Side-chain edits in a nanobody designed against CutA1

The target is the bacterial divalent ion tolerance protein CutA1.

Target sequence: MTPYIQVVTTVADRTVAERLAAHLLEQRLAACVQITPCTSWYRWQGAIEQGEEMVCTVKSRRDLFPELCRAVRALHPYEVPEILASPVVDGGESYLHWLEQELRPAKED

Starting nanobody, numbered sequentially along the chain: EVQLLESGGGEVQPGGSLRLSCAASGFTIGDNAMSWYRQAPGKQREWVSVIFLDGTTLYAESVKGRFTISRDNAKNTLYLQMSSLRAEDTAVYYCAKQVGPPAGERAAYWGQGTLVTVKP

Predicted structure:
């Protein structure tokens, strides 16, 4: 189990996704943000609906999640946004080294 | 129950200005991110602007510098000040409260829209 996480959030508009990505990178709360179009299917007010969205996949570290979550909420257009963290079980050594270099320093504790 | 009512649309000359209003009920506008969208005839609805919970604003490139989103929490009302209007701004304008439960999809409450026509 590595200390790293992938965090997923979705927004309807690419410009919003790009602003969010830029902010997380500027704050070093993310080492990388991947933006991928998707079609979402969901229940809403008793019906099944669908829509086009952008998925933001954020490469970060578990200790950063509280601050990452706050930053995402501050720039998220949804009242109840998807913000889900998944653990990175394992990864390529050189890639994980790069992640650590680009993120905020780990807190001692 | 959440309701949104847009007003302030109309006909205007190129270079003119309009202020759109969106009266909200059933929730507190200042506790939510609020957005403006527009739909031109024969086109898909497109995002125009958002004001985030902390008051930070963001605009589509096509309207940046010409449109200003704002809100008045005492009146529970969202605004879009439009200036330097162009023919391509002709559309029905909608305000939106985007909810997205539980998966962050396009679940939203929309108003009925207000028509803005920029005369040729």
């Amino acid at each position: 189990m590595t200390p790293y996480i992938q965090v997923v959030t979705t927004v309807a508009d690419r410009t919003v996704a790009e602003r969010l990505a830029a902010h997380l990178l500027e704050q070093r709360l993310a080492a990388c943000v991947q933006i991928t179009p998707c079609t979402s299917w969901y229940r809403w007010q008793g019906a099944i609906e669908q829509g086009e969205e952008m998925v933001c996949t954020v490469k970060s570290r578990r200790d950063l999640f509280p601050e990452l979550c706050r930053a995402v909420r501050a720039l998220h257009p949804y009242e109840v946004p998807e913000i889900l963290a998944s653990p990175v079980v394992d990864g390529g050594e050189s890639y994980l080294h790069w992640l650590e270099q680009e993120l905020r320093p780990a807190k001692e504790d | 129950e959440v309701q949104l009512l847009e007003s302030g649309g109309g006909e205007v000359q190129p270079g003119g200005s309009l202020r759109l209003s969106c009266a909200a009920s059933g929730f507190t506008i200042g506790d939510n991110a609020m957005s403006w969208y527009r739909q031109a005839p024969g086109k898909q609805r497109e995002w125009v602007s958002v004001i985030f919970l902390d008051g930070t604003t963001l605009y589509a490139e096509s309207v940046k510098g010409r449109f200003t989103i704002s809100r008045d929490n005492a009146k529970n009302t969202l605004y879009l000040q439009m200036s330097s209007l162009r023919a391509e701004d002709t559309a029905v304008y909608y305000c939106a409260k985007q909810v997205g439960p539980p998966a962050g999809e396009r679940a939203a409450y929309w108003g009925q829209g207000t028509l803005v026509t920029v005369k040729p």

All structures and effects on binding here are computed predictions, untested by experiment.

Is K97N predicted to make a better, worse or equivalent binder? Lys97, in the binder's CDR3 loop, forms a salt bridge with target Glu79.

Result: A far worse binder is predicted, so the starting design remains the running best. The variant cannot be placed reliably on the target. A likely cause is that asparagine, short and neutral, cannot replace the charge pair.

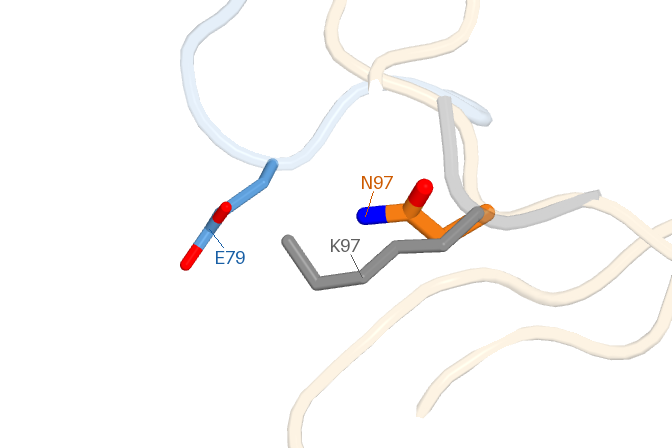
K97N laid onto the earlier pose beside target Glu79, with the old side chain gray, the new one orange and the target blue. Dashes in these pictures mark polar contacts in a single prediction; the text goes by what most predictions agree on, which may be fewer bonds.

Is L58W worth making? Leu58, in the binder's CDR2, rests against Thr15, Val16 and Arg19 on a target helix.

Result: Probably, yes. A gain in binding is predicted, and L58W is carried forward. Trp58 lies against target Val16, Arg19, Leu20 and Leu75, while the backbone of binder Tyr59 gains a hydrogen bond to target Arg19. The broad ring seems to cover hydrophobic surface beyond leucine's reach.

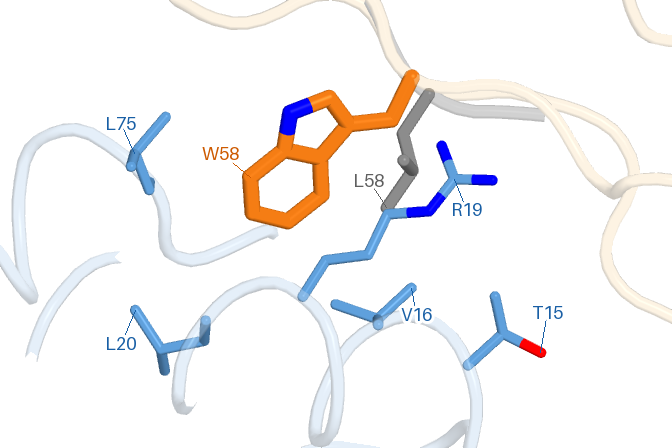
L58W with target Thr15, Val16, Arg19, Leu20 and Leu75.

Is the G104W variant expected to be a poorer binder than the running best? Gly104, in CDR3, only grazes target Tyr42 and Glu53.

Result: Yes, it is predicted to be far poorer. No dependable pose emerges, so contacts cannot explain the loss. The loop may need glycine's small size or backbone freedom.

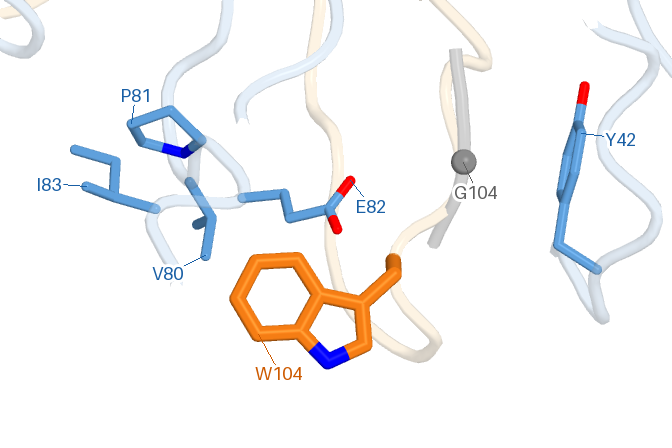
G104W laid onto the earlier pose, with target Tyr42, Val80, Pro81, Glu82 and Ile83.

What is the expected outcome of P102H? Pro102, in CDR3, has no consistent contact with the target.

Result: Greatly improved binding is expected, and P102H joins the running best. His102 hydrogen-bonds to target Thr10 and Glu53, nestles against Ser40, Tyr42, Glu53 and Glu82, and bonds to Tyr42 through its backbone. Binder Pro101, Ala103 and Glu105 also gain contacts, although Val99 loses its backbone bonds to target Glu79 and Val80. A ring that can both pack and hydrogen-bond probably suits this polar, acidic site.

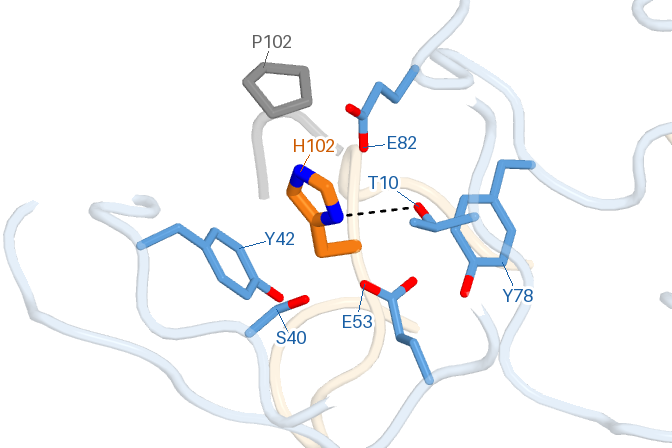
P102H with target Thr10, Ser40, Tyr42, Glu53 and Glu82, the old binder laid onto the new pose.

Is the modeled binder better, worse or equivalent with P101R? Pro101, in CDR3, sits against target Tyr42 and Trp44.

Result: Much worse, by prediction. Arg101 touches target Trp44 and Val80 but leaves Tyr42. The hydrogen bonds from binder Gln98 to target Glu79 and from binder His102 to target Thr10 disappear. Proline's rigidity may be what holds its neighbors in position.

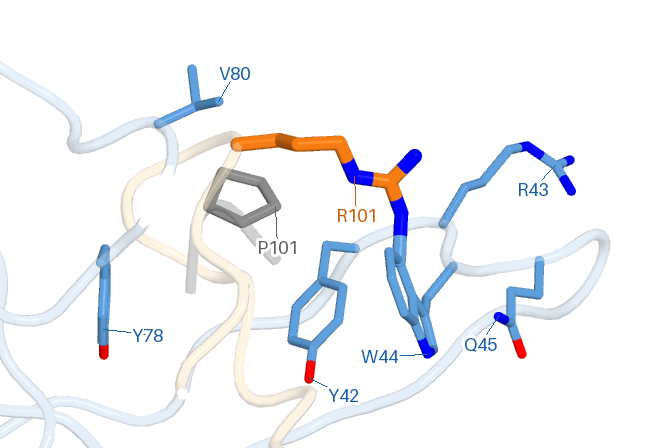
P101R with target Tyr42, Trp44, Tyr78 and Val80.

Would F52I be worthwhile? Phe52, in CDR2, lies across target Leu75, His76 and Pro77.

Result: Probably not; binding is predicted to fall. Of those partners, Ile52 keeps only Leu75. Binder Tyr37 and Thr56 also lose hold of target Asp13 and Leu75, respectively. A flat aromatic ring apparently spans this patch better than a smaller, branched side chain.

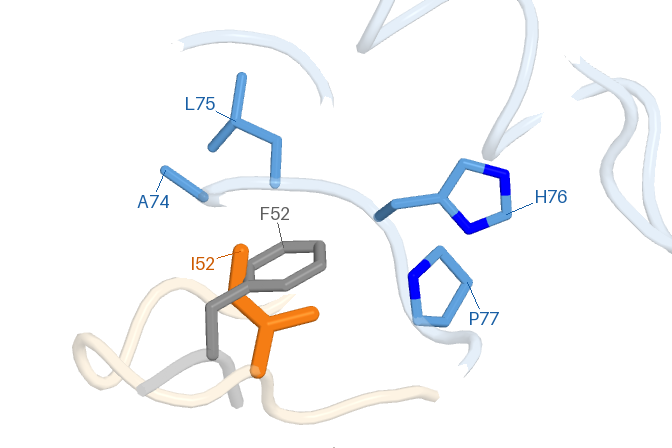
F52I with target Ala74, Leu75, His76 and Pro77.

Is H102I expected to give a poorer binder than the running best? Binder His102 hydrogen-bonds to target Thr10 and Glu53 and sits among Ser40, Tyr42 and Glu82.

Result: Yes, predicted binding is far poorer. Ile102 still touches target Ser40 and Tyr42 but makes none of histidine's hydrogen bonds. Binder Val99 recovers its backbone bonds, while Pro101 comes away from target Tyr42 and Trp44. Since proline and isoleucine both trail histidine, the site probably needs polar partners as well as filling.

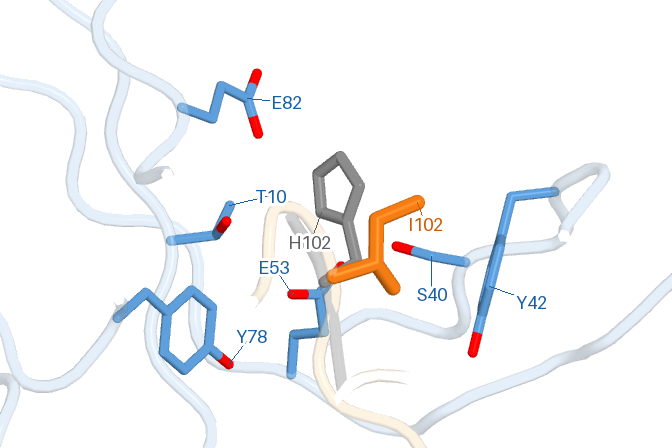
H102I with target Thr10, Ser40, Tyr42, Glu53 and Glu82.

What should we expect from A107L? In the running best, Ala107 of CDR3 only brushes target Tyr42 and Trp44.

Result: Sharply diminished binding is predicted. Leu107 does press against target Tyr42, Trp44 and Glu49, but Tyr42 loses its packing with binder Pro101 and its hydrogen bond to the backbone of binder His102. The added bulk seems to gain local contact by displacing the rest of the loop.

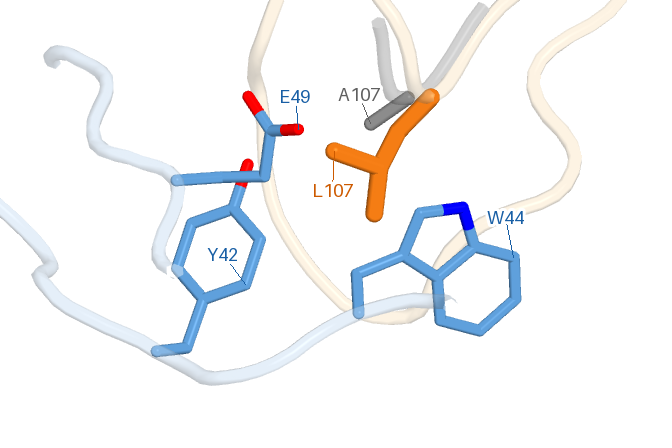
A107L with target Tyr42, Trp44 and Glu49.

How does G104Q compare: better, worse or equivalent? Binder Gly104 now skims target Tyr42, Glu49, Gln50 and Gly51.

Result: The modeled binding is far worse. Gln104 makes only faint contact, with target Ala12 and Asp13. Binder Pro101 leaves target Tyr42, and binder Glu105 loses its backbone bond to target Glu49. With tryptophan and glutamine both costly, glycine probably permits a loop shape that these side chains disturb.

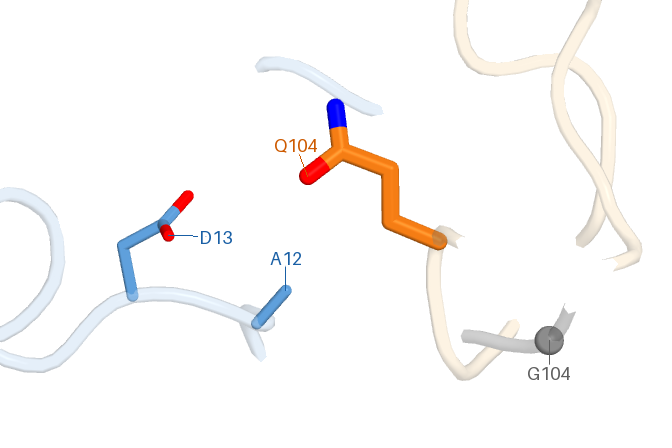
G104Q with target Ala12 and Asp13, the old binder laid onto the new pose.

Is Y59R worth it? Tyr59, in CDR2, has only marginal contact with target Arg19.

Result: Not for binding; no real change is expected, and Tyr59 stays. Arg59 is similarly peripheral, near target Thr15 and Arg19. Binder Lys64 no longer sits close to the like charge of target Arg19, with no evident benefit. Neither side chain at 59 appears to contribute much.

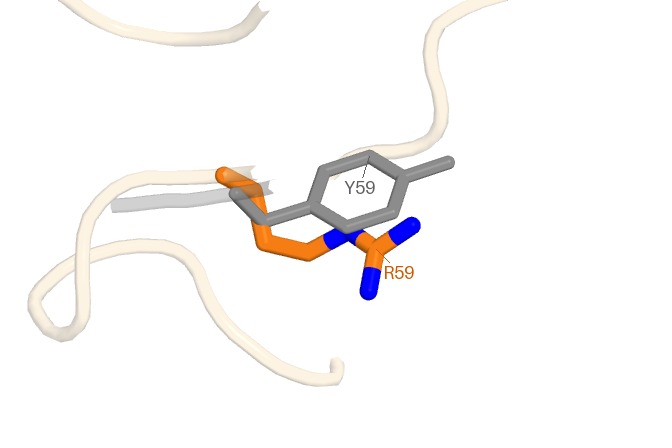
Y59R, with no target residue near enough to be drawn.

Is the A103L variant expected to be a poorer binder than the running best? Ala103, in CDR3, touches target Gly51 and Glu53, and its backbone hydrogen-bonds to target Tyr42 and Glu53.

Result: Yes, a far poorer binder is predicted. Leu103 keeps both bonds and trades target Gly51 for Ala12. Farther away, binder Tyr37 loses target Asp13 and binder Thr56 loses target Leu75. The whole nanobody may shift, but the local contacts do not explain so large a drop.

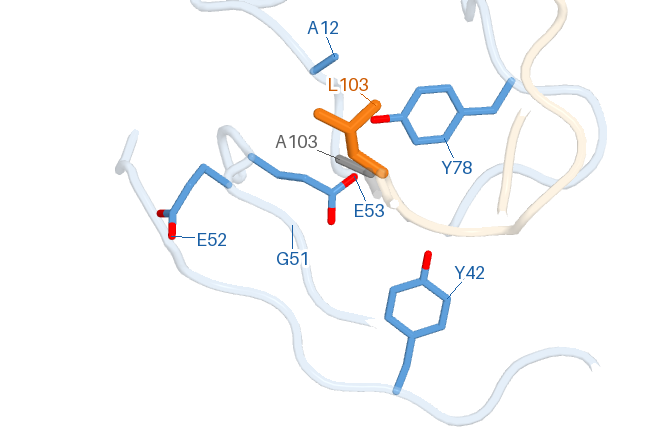
A103L with target Ala12, Tyr42, Gly51 and Glu53.

What is W58Q likely to do? Binder Trp58 covers target Val16, Arg19, Leu20 and Leu75.

Result: Diminished binding is expected. Gln58 retains only target Arg19, and binder Tyr37 and Thr56 again lose their partners. As with leucine, the comparison suggests that this largely hydrophobic patch rewards tryptophan's wide nonpolar surface.

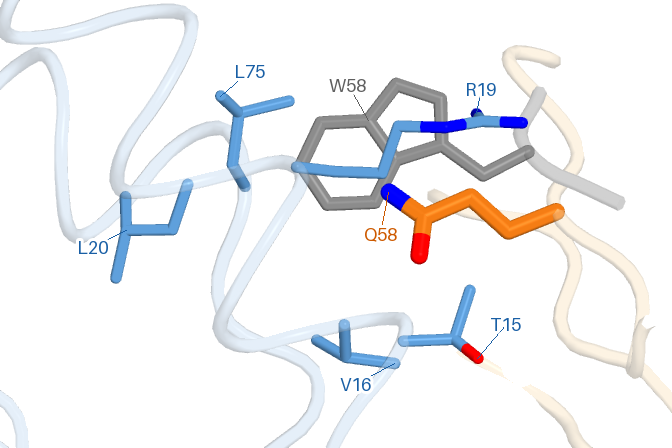
W58Q with target Thr15, Val16, Arg19, Leu20 and Leu75.

Does R106N leave the modeled binder better, worse or equivalent? Arg106, in CDR3, forms a salt bridge with target Glu49 and hydrogen bonds with target Trp44.

Result: Equivalent, by prediction, so Arg106 stays. Asn106 keeps a backbone bond to target Trp44 and hydrogen-bonds to Glu49 through both side chain and backbone. These bonds plausibly make up for the missing salt bridge.

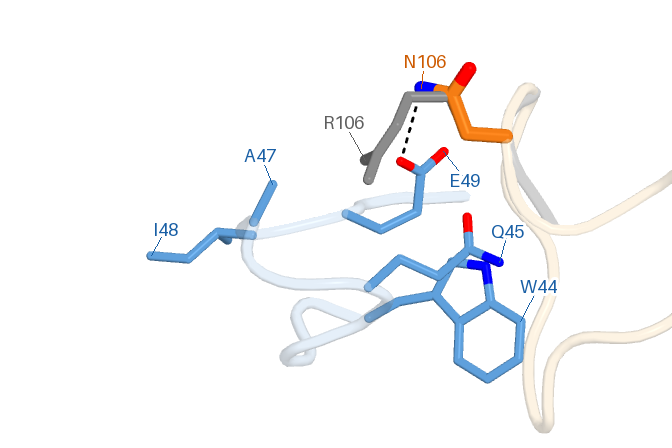
R106N with target Trp44, Gln45, Ala47, Ile48 and Glu49.

Is there a case for N32I? Asn32, in CDR1, lightly touches target Glu79.

Result: Not for binding, which is predicted to stay about the same, so the edit is left out. Ile32 settles against target Glu79, while binder Lys97 loses its salt bridge to that residue. The gain and loss may cancel, which suggests that K97N costs more than the salt bridge alone.

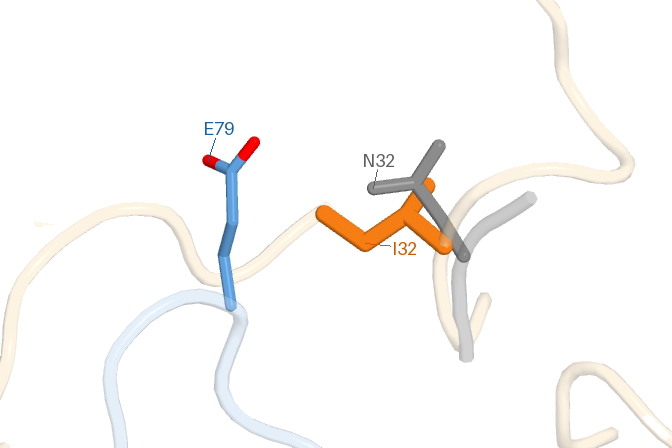
N32I with target Glu79.

Is the A103R variant predicted to be a poorer binder than the running best? Binder Ala103 lies against target Gly51 and Glu53, with backbone bonds to target Tyr42 and Glu53.

Result: No, an equivalent binder is predicted, and Ala103 is retained. Arg103 preserves those bonds, touches target Ala12 and Glu53, and hydrogen-bonds to the backbone of target Ala12 and Glu52. Size alone therefore cannot explain leucine's penalty. Arginine's flexibility and polar tip may offset the cost of its bulk.

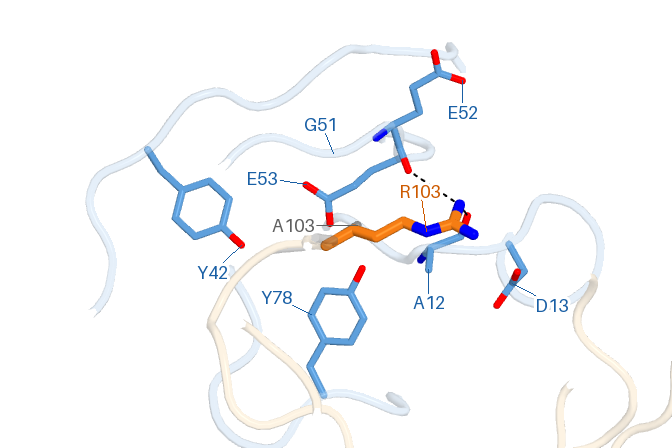
A103R with target Ala12, Tyr42, Gly51, Glu52 and Glu53.

What outcome is expected for Q98W? Gln98, in CDR3, leans on target Tyr78 and shares a backbone-to-backbone hydrogen bond with target Glu79.

Result: Improved binding is predicted, and Q98W is carried forward. Trp98 keeps both interactions and reaches target Ala12 and Pro77. Binder Ala103 also gains contact with target Ala12 and a backbone bond to target Tyr78. The ring probably fills available space without dislodging the loop.

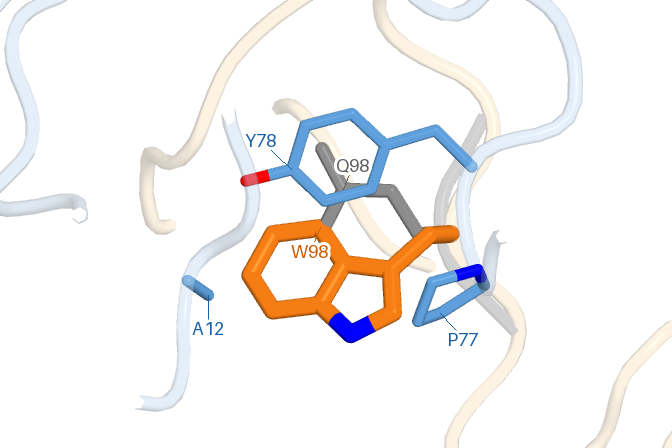
Q98W with target Ala12, Pro77 and Tyr78.

The best design overall combines L58W, P102H and Q98W. It is predicted to bind far better than the start, and its interface is modeled with confidence.

Final sequence: EVQLLESGGGEVQPGGSLRLSCAASGFTIGDNAMSWYRQAPGKQREWVSVIFLDGTTWYAESVKGRFTISRDNAKNTLYLQMSSLRAEDTAVYYCAKWVGPHAGERAAYWGQGTLVTVKP

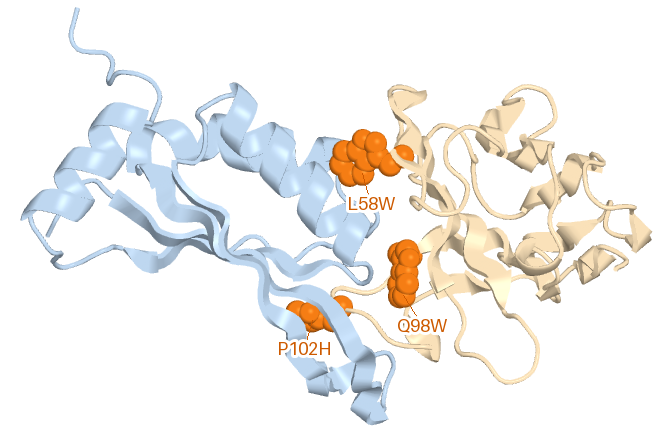
The whole final complex, with the target pale blue, the binder pale orange and the side chains that differ from the start as orange spheres.

Against this target, the predictions favor large aromatic side chains at three binder positions: Trp58 on the helical patch of target Val16, Arg19, Leu20 and Leu75; Phe52 across target Leu75 to Pro77; and Trp98 among target Ala12, Pro77 and Tyr78. At binder position 102 they strongly favor histidine, a polar ring that can hydrogen-bond to target Thr10 and Glu53. Framework residues Tyr37 and Trp47 of the binder add contacts around target Asp13, though no variant tests them.

The predictions also favor keeping binder Lys97 opposite target Glu79, along with the binder's compact Pro101, Gly104 and Ala107, which appear to let CDR3 lie along target Tyr42 and Trp44. Binder position 103 accepts alanine or arginine but not leucine, and positions 32, 59 and 106 each tolerate the one alternative tried. The edits to avoid are those that shrink the aromatic anchors, make position 102 nonpolar, or add bulk where the loop's shape seems to depend on a small residue.